A binder to glutathione S-transferase GST-4.5 from Enterobacterales faces a chemically mixed site. Loops and stretches of helix present hydrocarbon side chains, charged groups and exposed backbone side by side, and every polar group that is covered must give up water. The problem here was to match that surface with a helical minibinder of 85 residues. All structures and effects described are predictions, and none rests on measurement.

Target sequence: MKVYTFPKSRSLRVLWVLEELRLNYETVRVDLLAAAPTVSSPHPQHKVPVLDDEGFVIFESAAICKYLCAKTARQRLYPAELRANAGVEQWLSFTLTELEPPLWALLKHTALLPDARKVAAVAEVARQEADVAITCLARQPFAPWITGETFTLADIFTAQNLMWATACGISLPPALEAYLQRCQAREAYQQAVMRNNG

Starting binder sequence: MREEFERLVGIRTDIMYETFDVLFENGYKLTPIANKFFSLAFEAKEFSDDVFENDTISPEAIEKMRRYLIRLEKLAELVKEEMAQ

In the starting model, binder helix 1 lay against target F6 to K8 and L33 to A35, while helix 2 reached target residues from T110 to K118 and also met the L33 loop. Each variant was made from the best design so far, called the incumbent, and compared with it.

R12I left the design a weaker predicted binder. In helix 1, R12 had formed a hydrogen bond to the backbone of target L33. The short hydrocarbon side chain of isoleucine cannot supply such a bond, which may explain the loss, although the variant could not be placed reliably on the target.

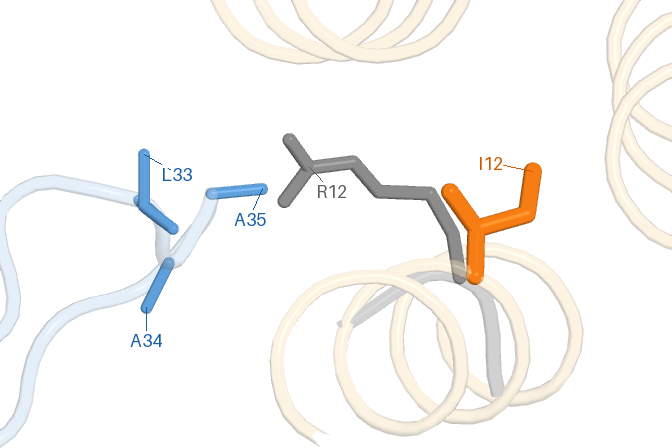
R12I beside target L33, A34 and A35, with the old side chain gray, the new one orange and target residues blue. In every panel, a dashed line is a polar contact in that particular model; the text counts only contacts that most of the models share.

The D49Y variant was predicted to bind about as well as the incumbent. D49, in helix 2, had only grazed target A35, and the position of the tyrosine was uncertain. A large aromatic ring offered no evident advantage, so the aspartate stayed.

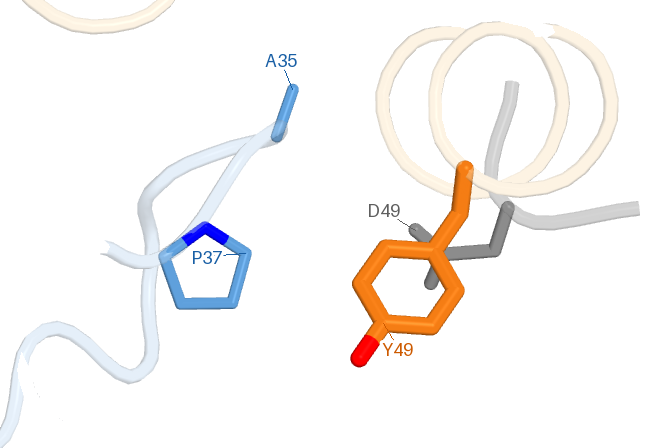
D49Y with target A35 and P37.

For variant E43L, computed affinity was lower. E43 in helix 2 had rested against target P114. Leucine might seem a natural partner for a proline ring, but glutamate can offer methylene groups while keeping a water-compatible tip. That combination may have mattered, though no dependable model of the leucine contact emerged.

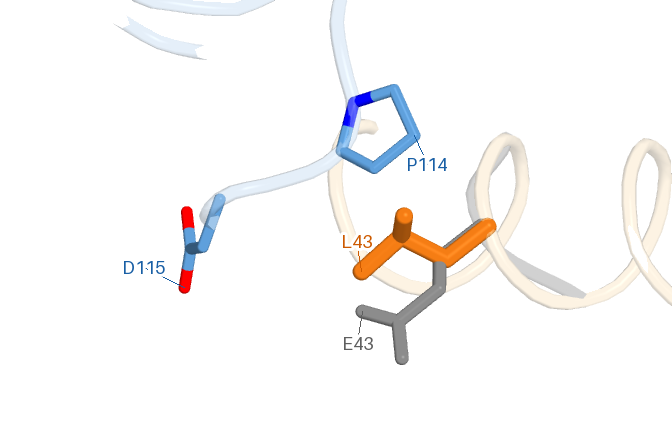
E43L overlaid on the earlier design's pose, with target P114 and D115.

The predicted effect of F20H on binding was negative. From helix 1, F20 had nestled against target F6, P7 and L33, joining two loops in one hydrophobic cluster. Histidine is smaller and more polar, so it probably suited these neighbours less well, although its own contacts remained unresolved.

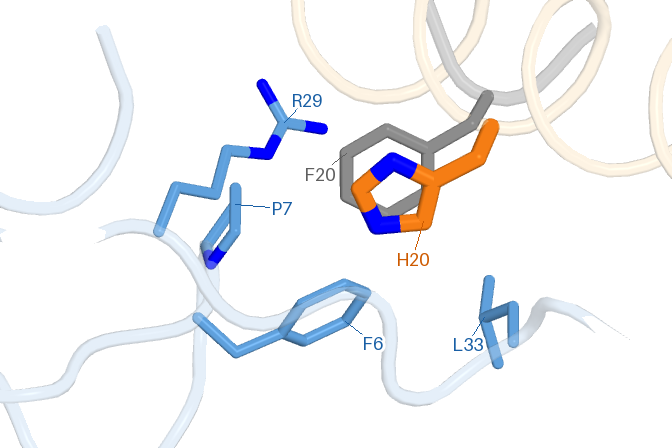
F20H among target F6, P7, R29 and L33.

In mutant S39N/E43A, modelled binding was diminished. S39 in helix 2 had hydrogen-bonded to the backbone of target A111 and L113 and to target K118, and its own main chain also bonded to that of A111. Asparagine may have been too long for this network, while alanine removed most of the side chain that had met target P114. The variant had no reliable pose, and the loss could not be assigned to either edit.

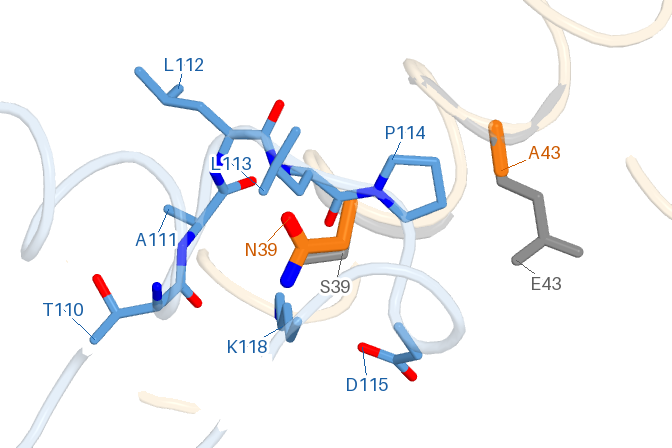
S39N/E43A overlaid on the earlier design's pose, with target T110 to D115 and K118.

V9Y made the design a weaker binder in the prediction. V9 in helix 1 had made a compact nonpolar contact with target A35. Where the tyrosine would sit was unclear, but its ring may have been too bulky so near the loop.

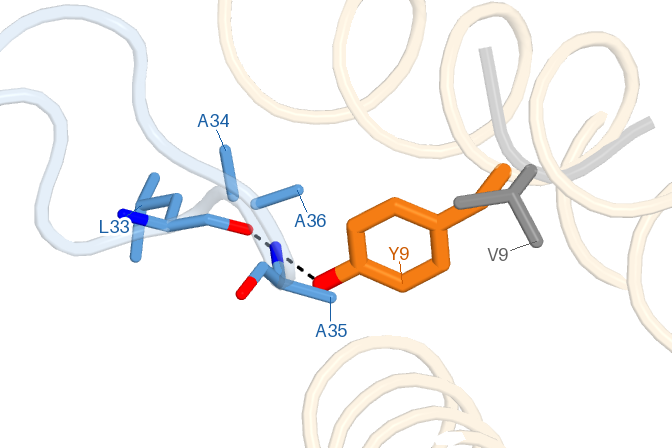
V9Y beside target L33 to A36.

The E46L variant was expected to bind the target worse. E46 in helix 2 had lain against target P114 and formed a salt bridge with target R117. Leucine could in principle keep the packing but not the charge pair, making the lost bridge a likely cause. No trustworthy pose was obtained, and the starting design remained the incumbent.

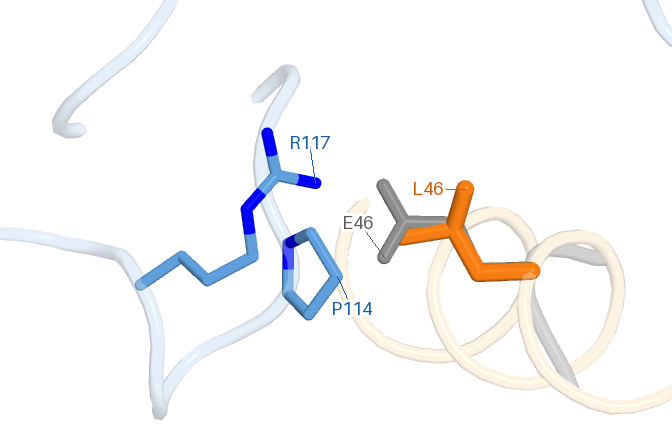
E46L overlaid on the earlier design's pose, with target P114 and R117.

For variant Y28F, predicted affinity was higher. This binder loop residue leaned on target K8 both before and after losing its hydroxyl, while elsewhere binder K45 lost its contact with target L33. A less polar ring may have better suited the hydrocarbon stem of K8, but the contacts alone did not explain the gain. Y28F was carried forward.

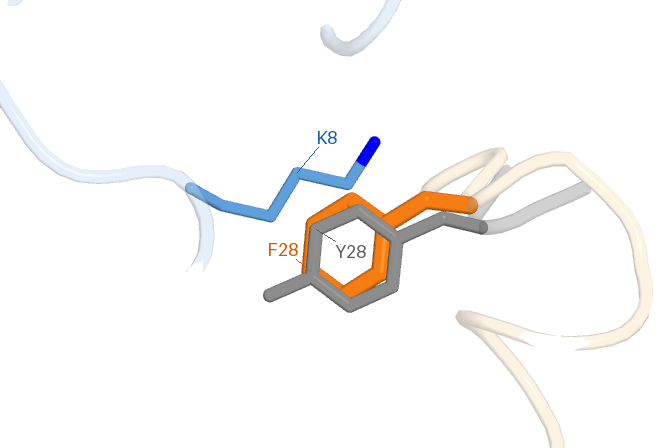
Y28F next to target K8.

The computed effect of E46K on binding was strongly negative. The edit replaced the acidic partner of target R117 with a positive charge, and the binder could no longer be positioned with confidence. Leucine had merely removed an attraction, whereas lysine presumably added repulsion, which would account for the larger penalty.

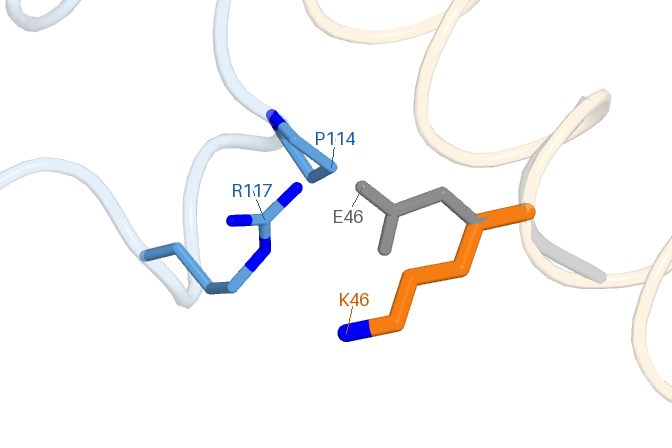
E46K overlaid on the earlier design's pose, with target P114 and R117.

In mutant E46D, predicted binding was roughly preserved. The shorter acid kept the salt bridge to target R117 but no longer packed against target P114, which binder F42 now contacted. Taken together, the substitutions at position 46 suggested that negative charge mattered more than length. With no clear gain, the incumbent kept E46.

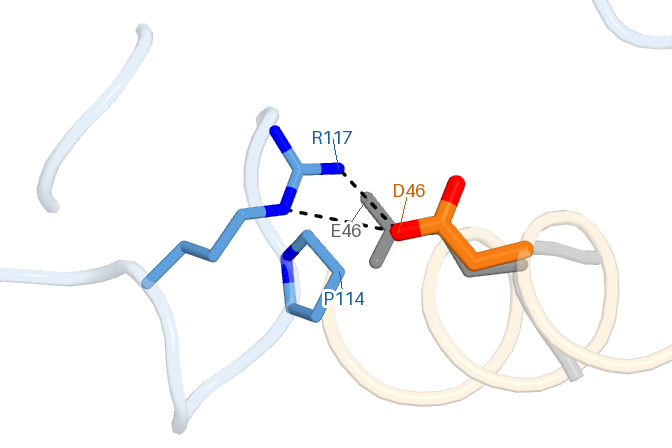
E46D with target P114 and R117.

F24N left the design a stronger predicted binder. In the incumbent, F24 of helix 1 had touched target P7, K8 and N197, and asparagine retained only the contact with N197. Reduced packing does not itself explain an improvement. One possibility is that a small amide suited the polar groups of K8 and N197 better than a phenyl ring did. The edit joined Y28F in the incumbent.

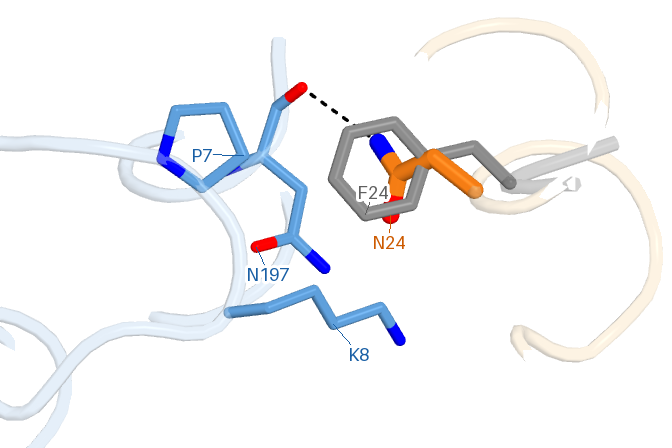
F24N with target P7, K8 and N197.

The K29V/S48A variant was modelled as binding the target better. In the binder loop, K29 had brushed target A167, and valine lay just as lightly against T166, A167 and G169. In helix 2, position 48 stayed in marginal contact with target A35, while nearby binder F52 gained packing against target A36. Alanine favors helices more than serine does and may have steadied this segment, but neither edit was tested alone. Both were kept.

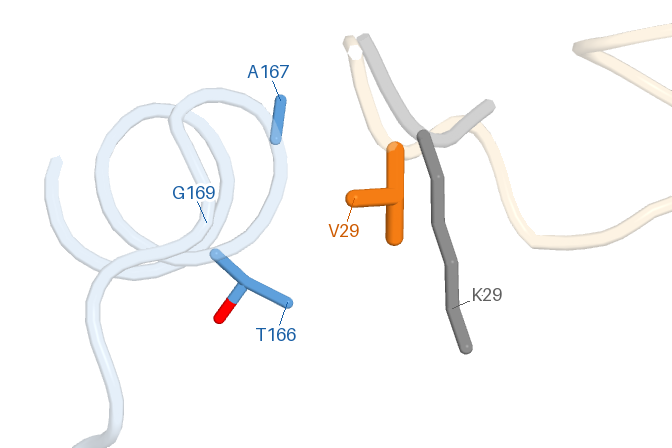
K29V near target T166, A167 and G169.

For variant S39V, computed affinity was far lower. Here the serine bonded to target A111, L113 and K118 was changed on its own, and no credible pose resulted. Valine lacks the hydroxyl and branches close to the main chain, so it probably both removed hydrogen bonds and obstructed the close approach of the two backbones.

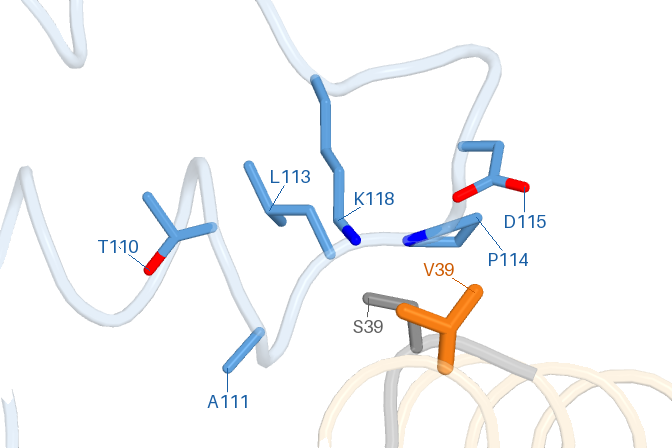
S39V with target residues including A111, L113 and K118.

The effect of K45A on modelled binding was negative. K45 had stretched from helix 2 across target L33, A34 and A35, whereas alanine reached only A35. The lysine apparently served as a long packing surface, a reminder that a charged residue can contribute without a salt bridge.

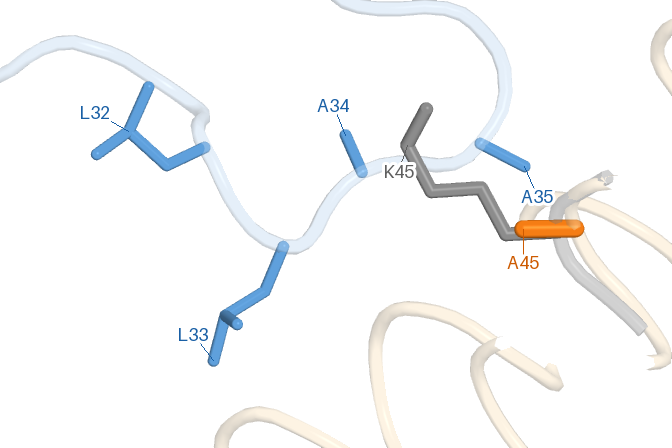
K45A beside target L32 to A35.

In mutant F28Q/S39Y, predicted binding was greatly diminished. Glutamine removed the ring that had rested on target K8, and tyrosine put a bulky group where serine had bonded to target A111, L113 and K118. The new contacts could not be established. The S39V result made position 39 a plausible cause, but the share due to F28Q remained unknown.

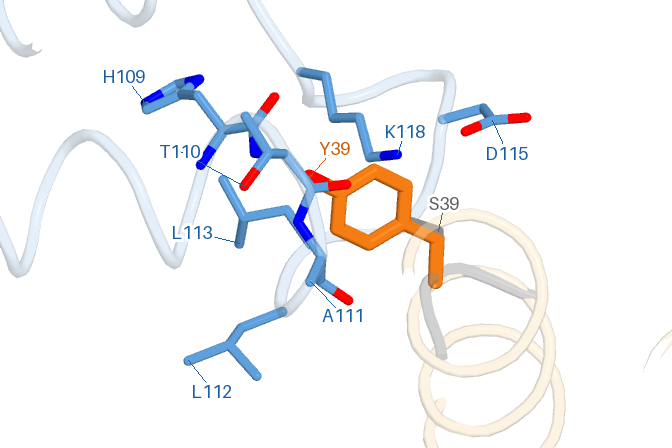
S39Y overlaid on the earlier design's pose, with target H109 to L113, D115 and K118.

T13N made the design a stronger binder in the prediction. In helix 1, asparagine kept the contact that threonine had made with target A34 and added a hydrogen bond to the backbone of A35. Binder Y17 gained packing against target A34 and a bond to its backbone, and binder N24 bonded to the backbone of target N197, while binder N35 lost contact with target A111. The longer amide probably reached backbone that threonine could not, though the surrounding changes may also have helped. T13N entered the incumbent.

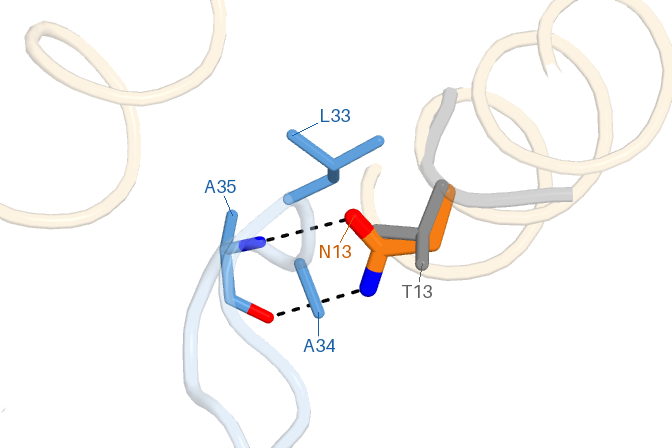
T13N beside target L33, A34 and A35.

The L69N variant was predicted to bind about as well as the incumbent. Position 69 lay in helix 3, and neither residue made lasting contact with the target, which probably explains why a marked change in polarity mattered so little. L69 was retained.

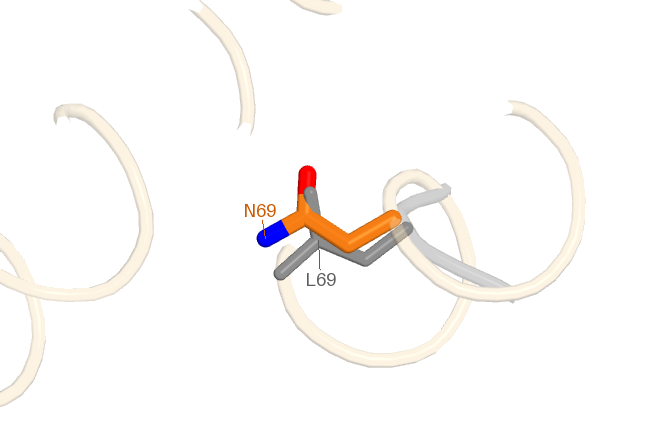
L69N, with no target residue close enough to be drawn.

For variant F52L, expected affinity was lower. F52 in helix 2 had packed against target A36, which the smaller leucine scarcely reached. Binder N35 regained its contact with target A111, but binder N24 lost its bond to the backbone of target N197. The reach of the ring seemed to matter more than hydrophobicity alone, and F52 stayed.

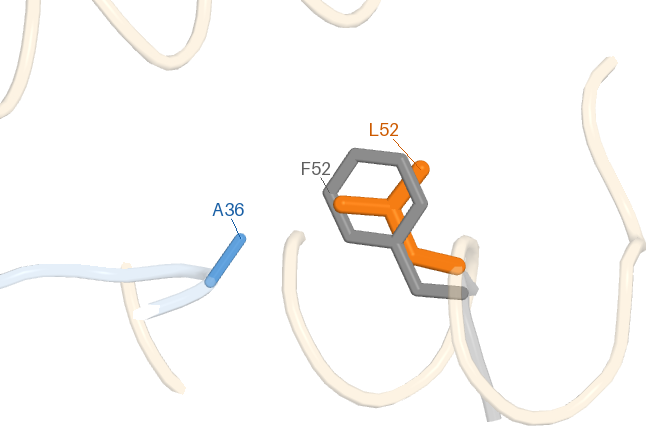
F52L next to target A36.

The best design overall therefore carried T13N/F24N/Y28F/K29V/S48A. It was predicted to bind far better than the start, and its interface was modelled with confidence.

Final binder sequence: MREEFERLVGIRNDIMYETFDVLNENGFVLTPIANKFFSLAFEAKEFADDVFENDTISPEAIEKMRRYLIRLEKLAELVKEEMAQ

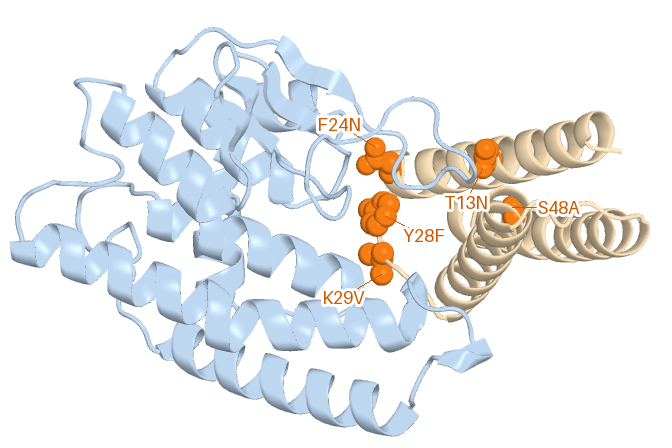
The whole final complex, with the target pale blue, the binder pale orange and the side chains of T13N/F24N/Y28F/K29V/S48A as orange spheres.

The predictions favored a binder that met this target's exposed backbone with well-placed polar groups. Along target L33 to A36, that meant hydrogen bonds from binder R12, N13 and Y17, supported by a compact V9, a long K45 and an aromatic F52. Around target F6 to K8, they favored phenylalanine at binder positions 20 and 28, but a small amide at position 24, beside target N197. Binder V29 and A48 were favored as a pair.

Along target A111 to K118, the predictions favored a small hydroxyl-bearing serine at binder position 39, glutamate at 43 against target P114, and an acid of either length at 46 opposite target R117. The changes most clearly to be avoided were a positive charge at 46 and a branched or bulky residue at 39. Also disfavored were aliphatic replacements at 12, 43 and 46, a large ring at 9, a polar ring at 20, and shorter side chains at 45 and 52.